# Nanobody design against a VRR-NUC domain-containing protein

The starting design is a 113-residue nanobody (VHH) that the model cannot place reliably on its target, a VRR-NUC domain-containing protein from an unclassified Caudoviricetes phage.

Starting design: DVQLVESGGGLVQPGGSLRLSCAASESISGNYVHAWYRQGPGEQRELVAVIIPGGITIYADSVKGRFTISRDNAKNMVYLLMSNLRPEDTAVYYCNRIFGKPWGQGTQVTVSS

Target: MNYPSESVIQKQSIQALKTMGYTVYRSNSGNGGNYHIQALPKGFSDCFGYDKSGRYFEIEFKDHRGKPRDVQIENHERLTKDHIIHGLARSPEEAIKIVTHGLIGFGF

Here is the predicted structure of the unmutated complex.
């Protein structure tokens, strides 16, 4: 079986969310279109954005074998305590589910 | 919907500073994204600055390095500290939750030499 890379999963997931009408920024881009994003803390997720009600979300991407690093687990614990929509997605389907269902801590 | 009341605008010289305040009628606690917008004469309302839960901020390129958005959840306040103001910053400034309605009346900022 040919498993997609993390970067493919990330690209496809972000495109799918944007097509569905969500606002999504890549964390490593340094900007969000016409906007400047401040420097992000260690362990910050791969992308972030807003759901359709204006609630914030973060998504970490991993391929089928990838494991979150300790700083990413620390970030996840903070987000969970604060009841922030977030998760670890290994497919575009999982990324969509995190956002559309408002999941907290999915995949960690 | 949360009522948001903007204040702190005024007339200021180029290079000057102002702090805008946004008072919310209900809790602005951390799960929602808040923003400042502005609308110049004859222009569409544009997004100026965003504050995300956890304190992450995003700025329009035109105000980067000059404006600072902040929030105080305990006081139900969102702020915009504006420095090194330019005539192009002249606008009515609005505060709102992302996708929020209704809009407040805004607060006028006029930068004139």
């Amino acid at each position: 079986m040919n498993y997609p890379s993390e970067s493919v999963i990330q690209k496809q997931s972000i495109q799918a969310l944007k097509t569905m009408g969500y606002t999504v920024y890549r964390s490593n881009s340094g900007n969000g279109g016409n906007y400047h994003i401040q420097a992000l803390p260690k362990g910050f997720s791969d992308c972030f954005g807003y759901d359709k009600s204006g609630r914030y979300f973060e998504i970490e991407f991993k391929d089928h074998r990838g494991k979150p690093r300790d700083v990413q687990i620390e970030n996840h614990e903070r987000l969970t305590k604060d009841h922030i929509i977030h998760g670890l997605a290994r497919s575009p389907e999982e990324a969509i589910k995190i956002v559309t269902h408002g999941l907290i801590g999915f995949g960690f | 919907d949360v009522q948001l009341v903007e204040s702190g605008g005024g007339l200021v010289q180029p290079g000057g500073s102002l702090r805008l305040s946004c008072a919310a009628s209900e809790s602005i606690s951390g799960n929602y994204v808040h923003a400042w917008y502005r609308q110049g004469p004859g222009e569409q309302r544009e997004l100026v600055a965003v504050i995300i839960p956890g304190g992450i901020t995003i700025y329009a390129d035109s105000v980067k390095g000059r404006f600072t958005i902040s929030r105080d959840n305990a006081k139900n306040m969102v702020y915009l500290l504006m420095s090194n103001l330019r005539p192009e910053d002249t606008a009515v400034y609005y505060c709102n939750r992302i996708f929020g309605k209704p809009w407040g009346q805004g607060t006028q900022v006029t930068v004139s030499s």

Every structure here, and every judgment of whether a change strengthens, weakens or preserves binding, is computed rather than measured. Each variant is built from and compared with the working design, the best one so far. Residues are numbered sequentially along each chain, not by an antibody scheme.

## 1. N31->T/G55->R

Binder N31 lies in CDR1 and G55 in CDR2, and without a settled pose neither has contacts to describe. If N31->T/G55->R is introduced, the predicted verdict for binding is improvement, and the variant becomes the working design.

The nanobody now has a defined pose, in which T31 forms a backbone-to-backbone hydrogen bond with target Y56. Binder R55 lies against target F44, Y56 and L79, makes a salt bridge to E58 and hydrogen-bonds to N75, though it sits near the like-charged R78. Either change could be responsible for the gain.

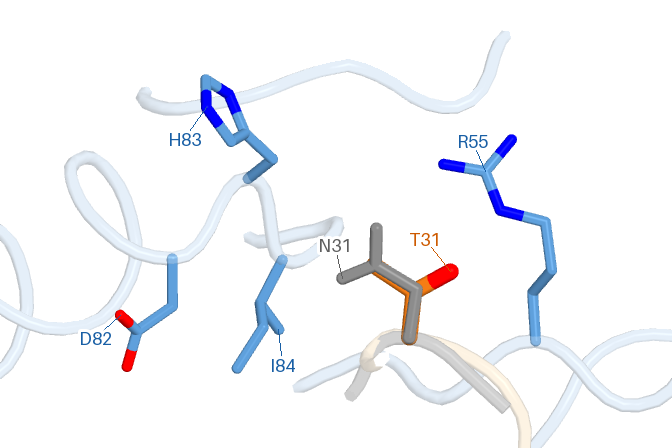
N31->T is shown with the old side chain in gray, the new one in orange, and target R55, D82, H83 and I84 in blue. Throughout, dashed lines are the polar contacts of just the one model drawn; a bond that most other predictions lack is treated as absent in the text.

## 2. I52->L/R55->H

In CDR2, binder I52 rests on target Y56, while R55 holds the polar links to target E58 and N75. Predicted affinity for I52->L/R55->H comes out about flat, so the working design stays.

L52 touches target F48 as well as Y56, and H55 finds no lasting partner. Binder P53 gains target Y56, while binder I56 loses F48. The arginine's network appears dispensable, unless the new packing makes up for its loss.

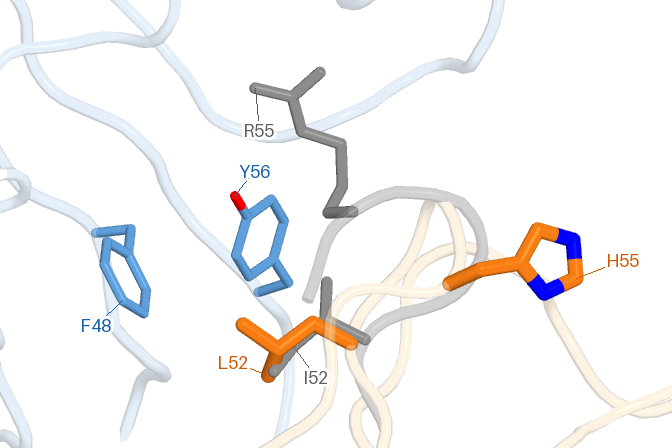
I52->L/R55->H is shown near target F48 and Y56, with the old binder laid onto the new pose.

## 3. I58->L/Y59->D

Further along CDR2, I58 contacts target Y25 and I37. Binder Y59 pairs its backbone with target H36 and leans on Q38. From what the model says, I58->L/Y59->D likely has little effect on binding, and it is not kept.

L58 has the same partners, and D59 keeps the backbone bond but loses Q38. Binder T31, I52 and P53 pick up target I84, F48 and Y56, respectively. Leucine preserves hydrophobic character and backbone pairing does not require an aromatic ring, which may explain the tolerance.

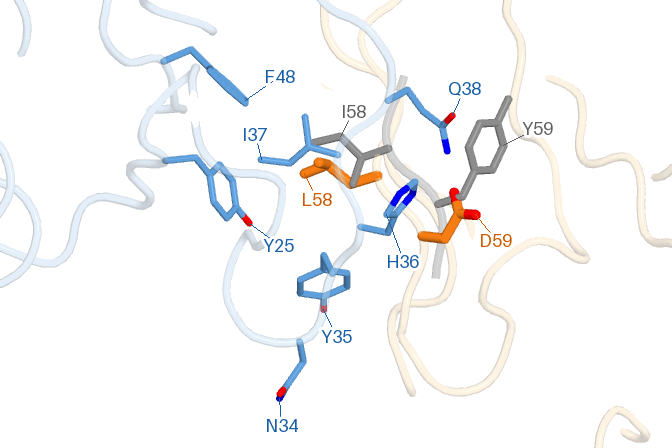
I58->L/Y59->D is shown with target Y25, F48 and the stretch from N34 to Q38.

## 4. V33->S/R55->G

V33 in CDR1 sits against target Y50 and Y56 and pairs its backbone with target G54. Binder R55 supplies the salt bridge to target E58 and the packing around it. In the prediction, V33->S/R55->G probably impairs binding severely, and it is dropped.

No reliable pose remains. Serine is plausibly too small and polar for the two tyrosines, but its effect cannot be separated from that of returning position 55 to a flexible glycine.

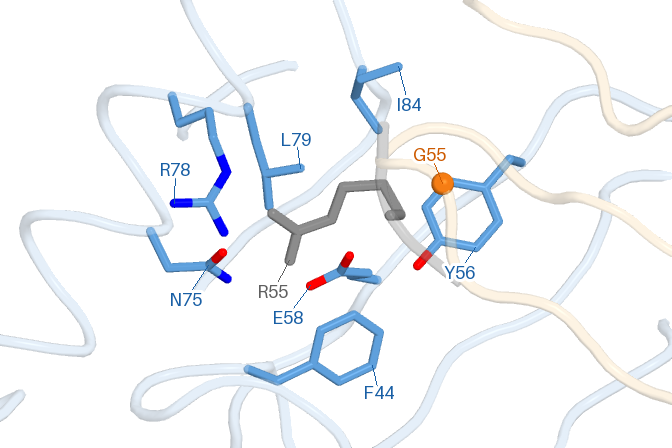
R55->G is shown among target F44, Y56, E58, N75, R78 and L79.

## 5. I52->P

Binder I52, whose partner is target Y56, now changes alone. The I52->P variant is predicted to be a stronger binder than the working design, and replaces it.

P52 still meets target Y56, binder P53 gains Y56 and I84, and binder T31 also reaches I84. Binder R55 gives up target F44, Y56 and the E58 salt bridge, again suggesting that these are not essential. Consecutive prolines may hold CDR2 in a shape that fits this nonpolar surface.

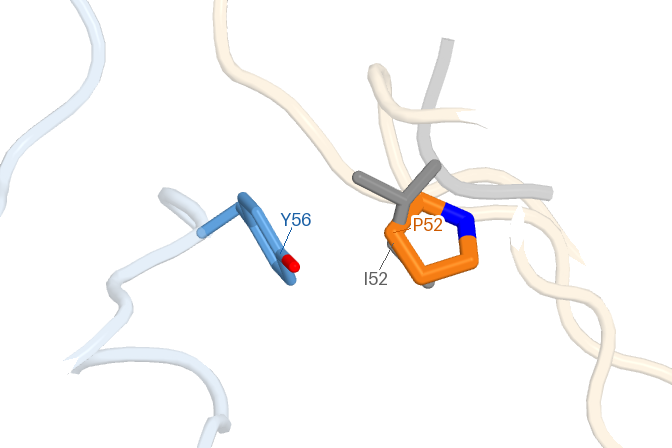
I52->P is shown beside target Y56.

## 6. V33->L/I58->T

Binder V33 contacts target Y50 and Y56, while I58 now lies against the aromatic side chains of target Y25, Y35 and F48. With V33->L/I58->T introduced, the computed verdict is a large impairment of binding, and the working design stands.

The model can no longer place the nanobody with confidence. Leucine may crowd a site that fits valine, or threonine may bring an unwelcome hydroxyl to the aromatic patch, or both.

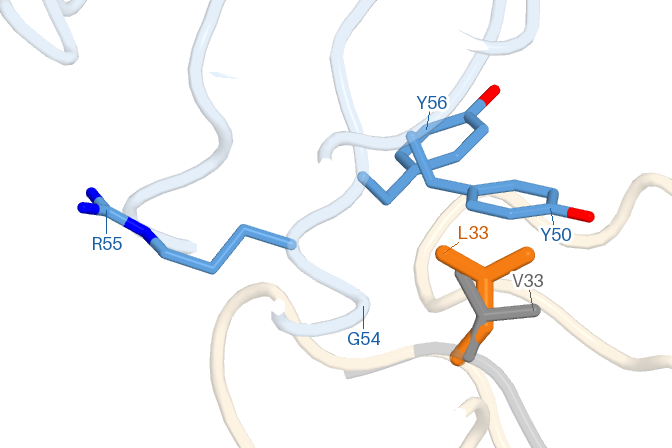
V33->L is shown with target Y50, G54, R55 and Y56.

## 7. F99->P

F99 in CDR3 rests against K52 in a target loop. Modelled affinity for F99->P goes down, so phenylalanine stays.

P99 touches target K52 and S53, but binder Y32 loses target R55 and binder I56 loses target I37. Proline removes a broad ring and a backbone NH while restricting the loop, which may shift the binder enough to loosen contacts elsewhere.

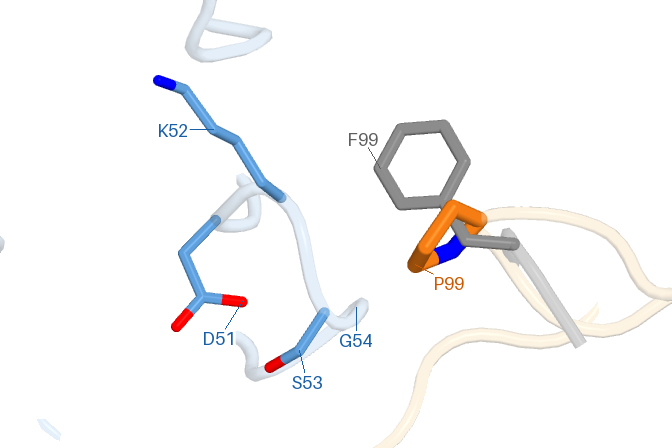
F99->P is shown beside target D51, K52, S53 and G54.

## 8. I56->E

I56 in CDR2 sits in a hydrophobic cluster formed by target I37, L40, F44 and F48. According to the model, I56->E likely diminishes binding greatly, and it is discarded.

The variant has no dependable pose. The likely cause is the cost of taking a carboxylate out of water and placing it among side chains that cannot offset its charge.

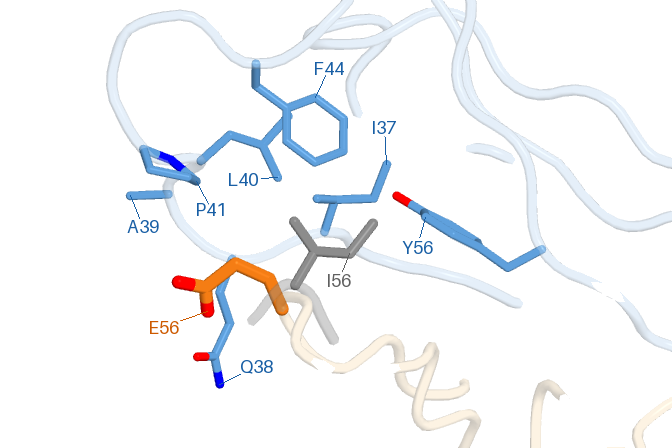
I56->E is shown with target I37 through P41, F44 and Y56.

## 9. I98->V

I98 in CDR3 contacts target Y50. I98->V probably makes no difference to predicted binding, and it is not carried forward.

V98 still reaches Y50, and binder Y32 gains target S53. Isoleucine's extra carbon seems to contribute little here.

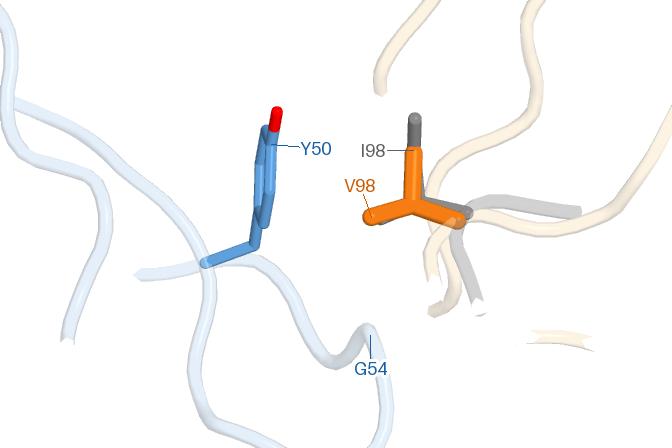
I98->V is shown next to target Y50 and G54.

## 10. P52->K/R55->P

Binder P52 rests on target Y56, while binder R55 by now only grazes target Q38 and A39. The P52->K/R55->P variant is expected to bind far more weakly than the working design, and is set aside.

With no trustworthy pose, there are no contacts to explain the loss. Taking a proline from one point in CDR2 and adding one at another could reshape the loop, and lysine also brings a charge to a packing position.

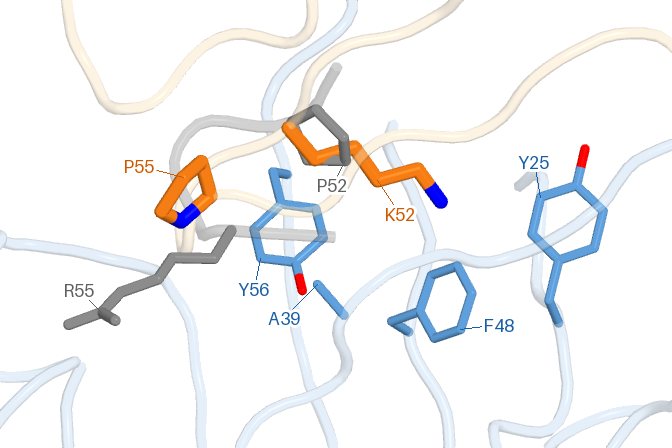
P52->K/R55->P is shown with target Y25, A39, F48 and Y56.

## 11. T31->L/I56->L

Binder T31 pairs its backbone with target Y56 and touches I84, and binder I56 fills the cluster of target I37, L40, F44 and F48. If T31->L/I56->L is introduced, the predicted verdict is weaker binding, so neither change is kept.

L31 retains its contacts and adds target H83, and binder R55 regains its salt bridge to E58. L56, however, no longer reaches target L40. The cluster may prefer isoleucine's branching, although a cost at position 31 cannot be excluded.

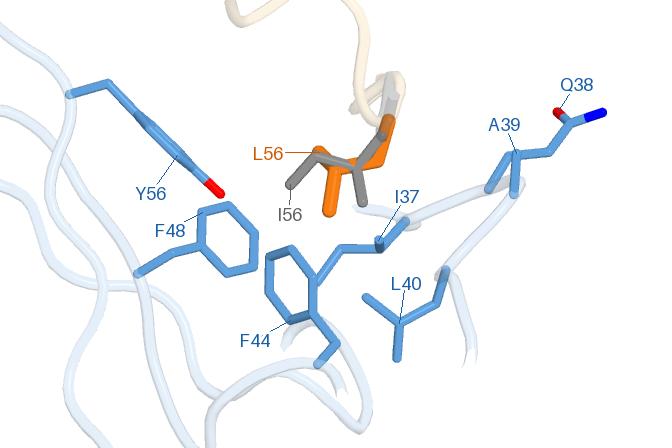
I56->L is shown among target I37, L40, F44, F48 and their neighbors.

## 12. P52->L/F99->L

Binder P52 contacts target Y56, and F99 contacts target K52. Computed affinity for P52->L/F99->L falls, leaving the working design in place.

Both leucines keep those partners, and L52 adds target F48. Binder I56 loses target I37 and F48, while binder I58 picks up I37. Leucine at 52 may displace I56 from part of its cluster, though losing the ring at 99 could also matter.

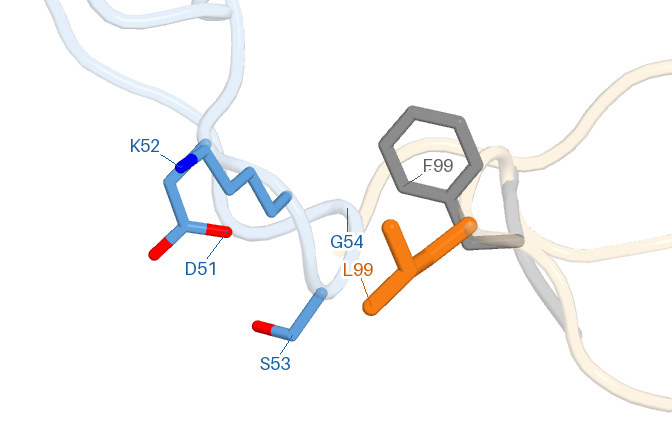
F99->L is shown beside target D51 through G54.

## 13. R55->S/I98->G

Binder R55 makes only glancing contact with target Q38 and A39, and I98 rests on target Y50. From what the model says, R55->S/I98->G likely enhances binding by a large margin, and it becomes the working design.

Neither new residue does much directly: S55 brushes target Q38, A39 and P41, and G98 skims target K52, S53 and G54. New packing appears in CDR1, where T31, Y32 and V33 gain target H83, S53 and G54, respectively. Removing bulk may let the binder settle closer, and glycine may help CDR3 adapt its backbone, but neither change is tested alone.

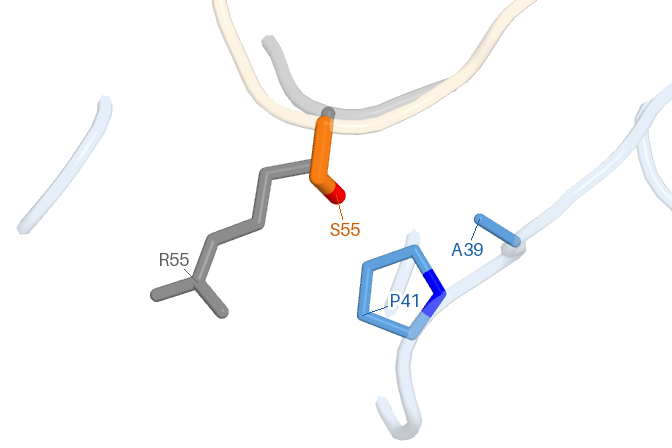
R55->S is shown near target A39 and P41.

## 14. I58->S

Binder I58 covers target Y25, Y35 and F48. By the model's estimate, I58->S probably impairs binding badly, and isoleucine is retained.

The pose becomes uncertain. A small polar side chain presumably cannot cover this aromatic patch. That fits the earlier pairs, in which leucine here is tolerated and threonine accompanies a loss of the pose.

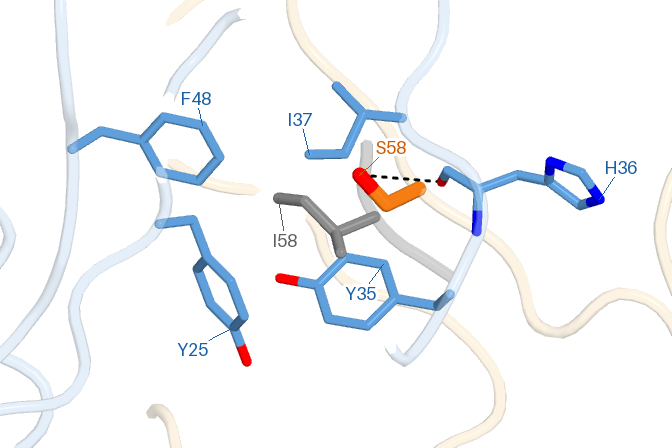
I58->S is shown with target Y25, Y35, H36, I37 and F48.

## 15. P53->A/G54->A

In CDR2, P53 lies against target Y56 and I84, and binder G54 just reaches R78 on a target helix. The P53->A/G54->A variant is modelled as a much weaker binder than the working design, and is not adopted.

A53 keeps only a faint contact with I84, and A54 has no consistent partner. Binder V50 loses target Y50, and binder I56 loses target I37. The proline-glycine pair likely provides both packing and a turn geometry that alanines reproduce poorly.

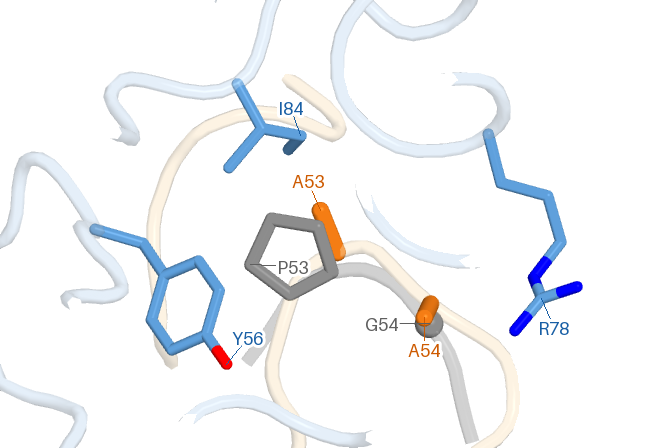
P53->A/G54->A is shown with target Y56, R78 and I84.

## 16. Y32->F/S55->T

Y32 in CDR1 lies along target S53, G54 and R55, while binder S55 lightly touches target Q38, A39 and P41. With Y32->F/S55->T introduced, the predicted verdict is essentially no change in binding, so the working design remains.

F32 keeps the same partners, suggesting that the ring matters more than the hydroxyl. T55 hydrogen-bonds to the backbone of target A39, with no evident net benefit.

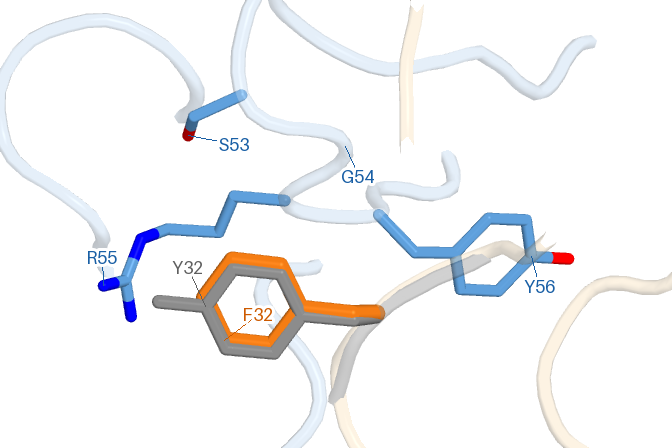
Y32->F is shown alongside target S53, G54, R55 and Y56.

## 17. P52->K

Binder P52, which rests on target Y56, becomes lysine with no accompanying change. Predicted affinity for P52->K drops sharply, and proline stays.

K52 contacts target F44 and Y56 and hydrogen-bonds to Y56, and binder T57 gains a hydrogen bond to target Q38. However, binder V50 loses target Y50, and binder I56 loses target I37 and F44. The long, charged side chain seems to disrupt hydrophobic packing that is worth more than the added polar bonds.

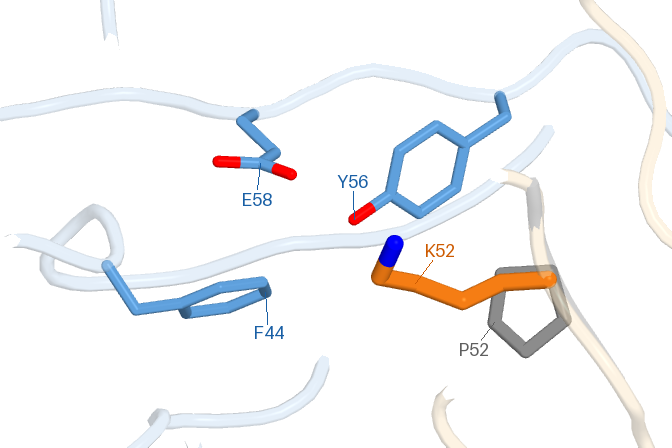
P52->K is shown with target F44, Y56 and E58.

## 18. P52->R/R97->N

Binder P52 sits on target Y56, and R97 in CDR3 hydrogen-bonds to the backbone of target S53. The model indicates that P52->R/R97->N likely diminishes binding greatly, and it is not kept.

The nanobody adopts a different pose. R52 lies against target F44, Y56 and E58, with a salt bridge to E58 and a hydrogen bond to N75, while N97 has no stable contact. As with lysine, a long cation at 52 may be incompatible with the earlier fit, though the lost R97 bond may share the blame.

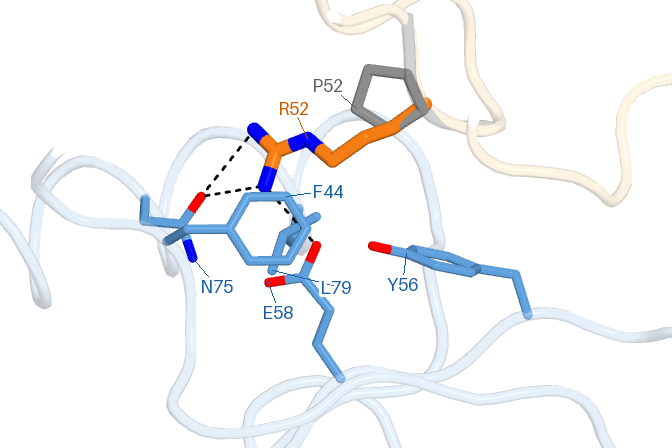
P52->R is shown with target F44, Y56, E58, N75 and L79, with the old binder laid onto the new pose.

## The final design

The best design overall is variant 13, which carries N31->T/I52->P/G55->S/I98->G relative to the start. It has a confidently modelled interface and is predicted to bind far better than the starting design.

Final design: DVQLVESGGGLVQPGGSLRLSCAASESISGTYVHAWYRQGPGEQRELVAVIPPGSITIYADSVKGRFTISRDNAKNMVYLLMSNLRPEDTAVYYCNRGFGKPWGQGTQVTVSS

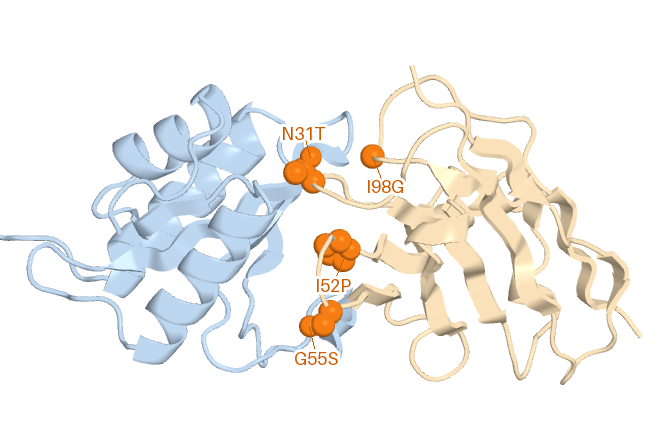
The whole final complex is shown with the target in pale blue, the binder in pale orange, and the side chains that differ from the start as orange spheres.

## What this target wants from a binder

The predictions favor backbone pairing along two stretches of the target. Binder T57, Y59 and framework D61 pair with target Q38, H36 and N34, respectively. Binder T31 and V33 pair with target Y56 and G54, and binder F99 and G100 with target K52.

Hydrophobic side chains appear to anchor this arrangement. The clearest cases are binder I56, in the cluster of target I37, L40, F44 and F48, and an aliphatic residue at 58, against target Y25, Y35 and F48. Proline is favored at binder 52, beside target Y56, and phenylalanine at 99, against target Y50, D51 and K52. Evidence from paired changes also supports keeping binder V33, P53 and G54, and using small residues at 55 and 98. Either tyrosine or phenylalanine serves at 32.

The predictions disfavor a negative charge at binder 56, a small polar residue at 58, a long cation at 52 and proline at 99. A salt bridge to target E58 appears unnecessary, and new contacts do not reliably raise predicted affinity, especially when they come at the expense of the packing around binder I56.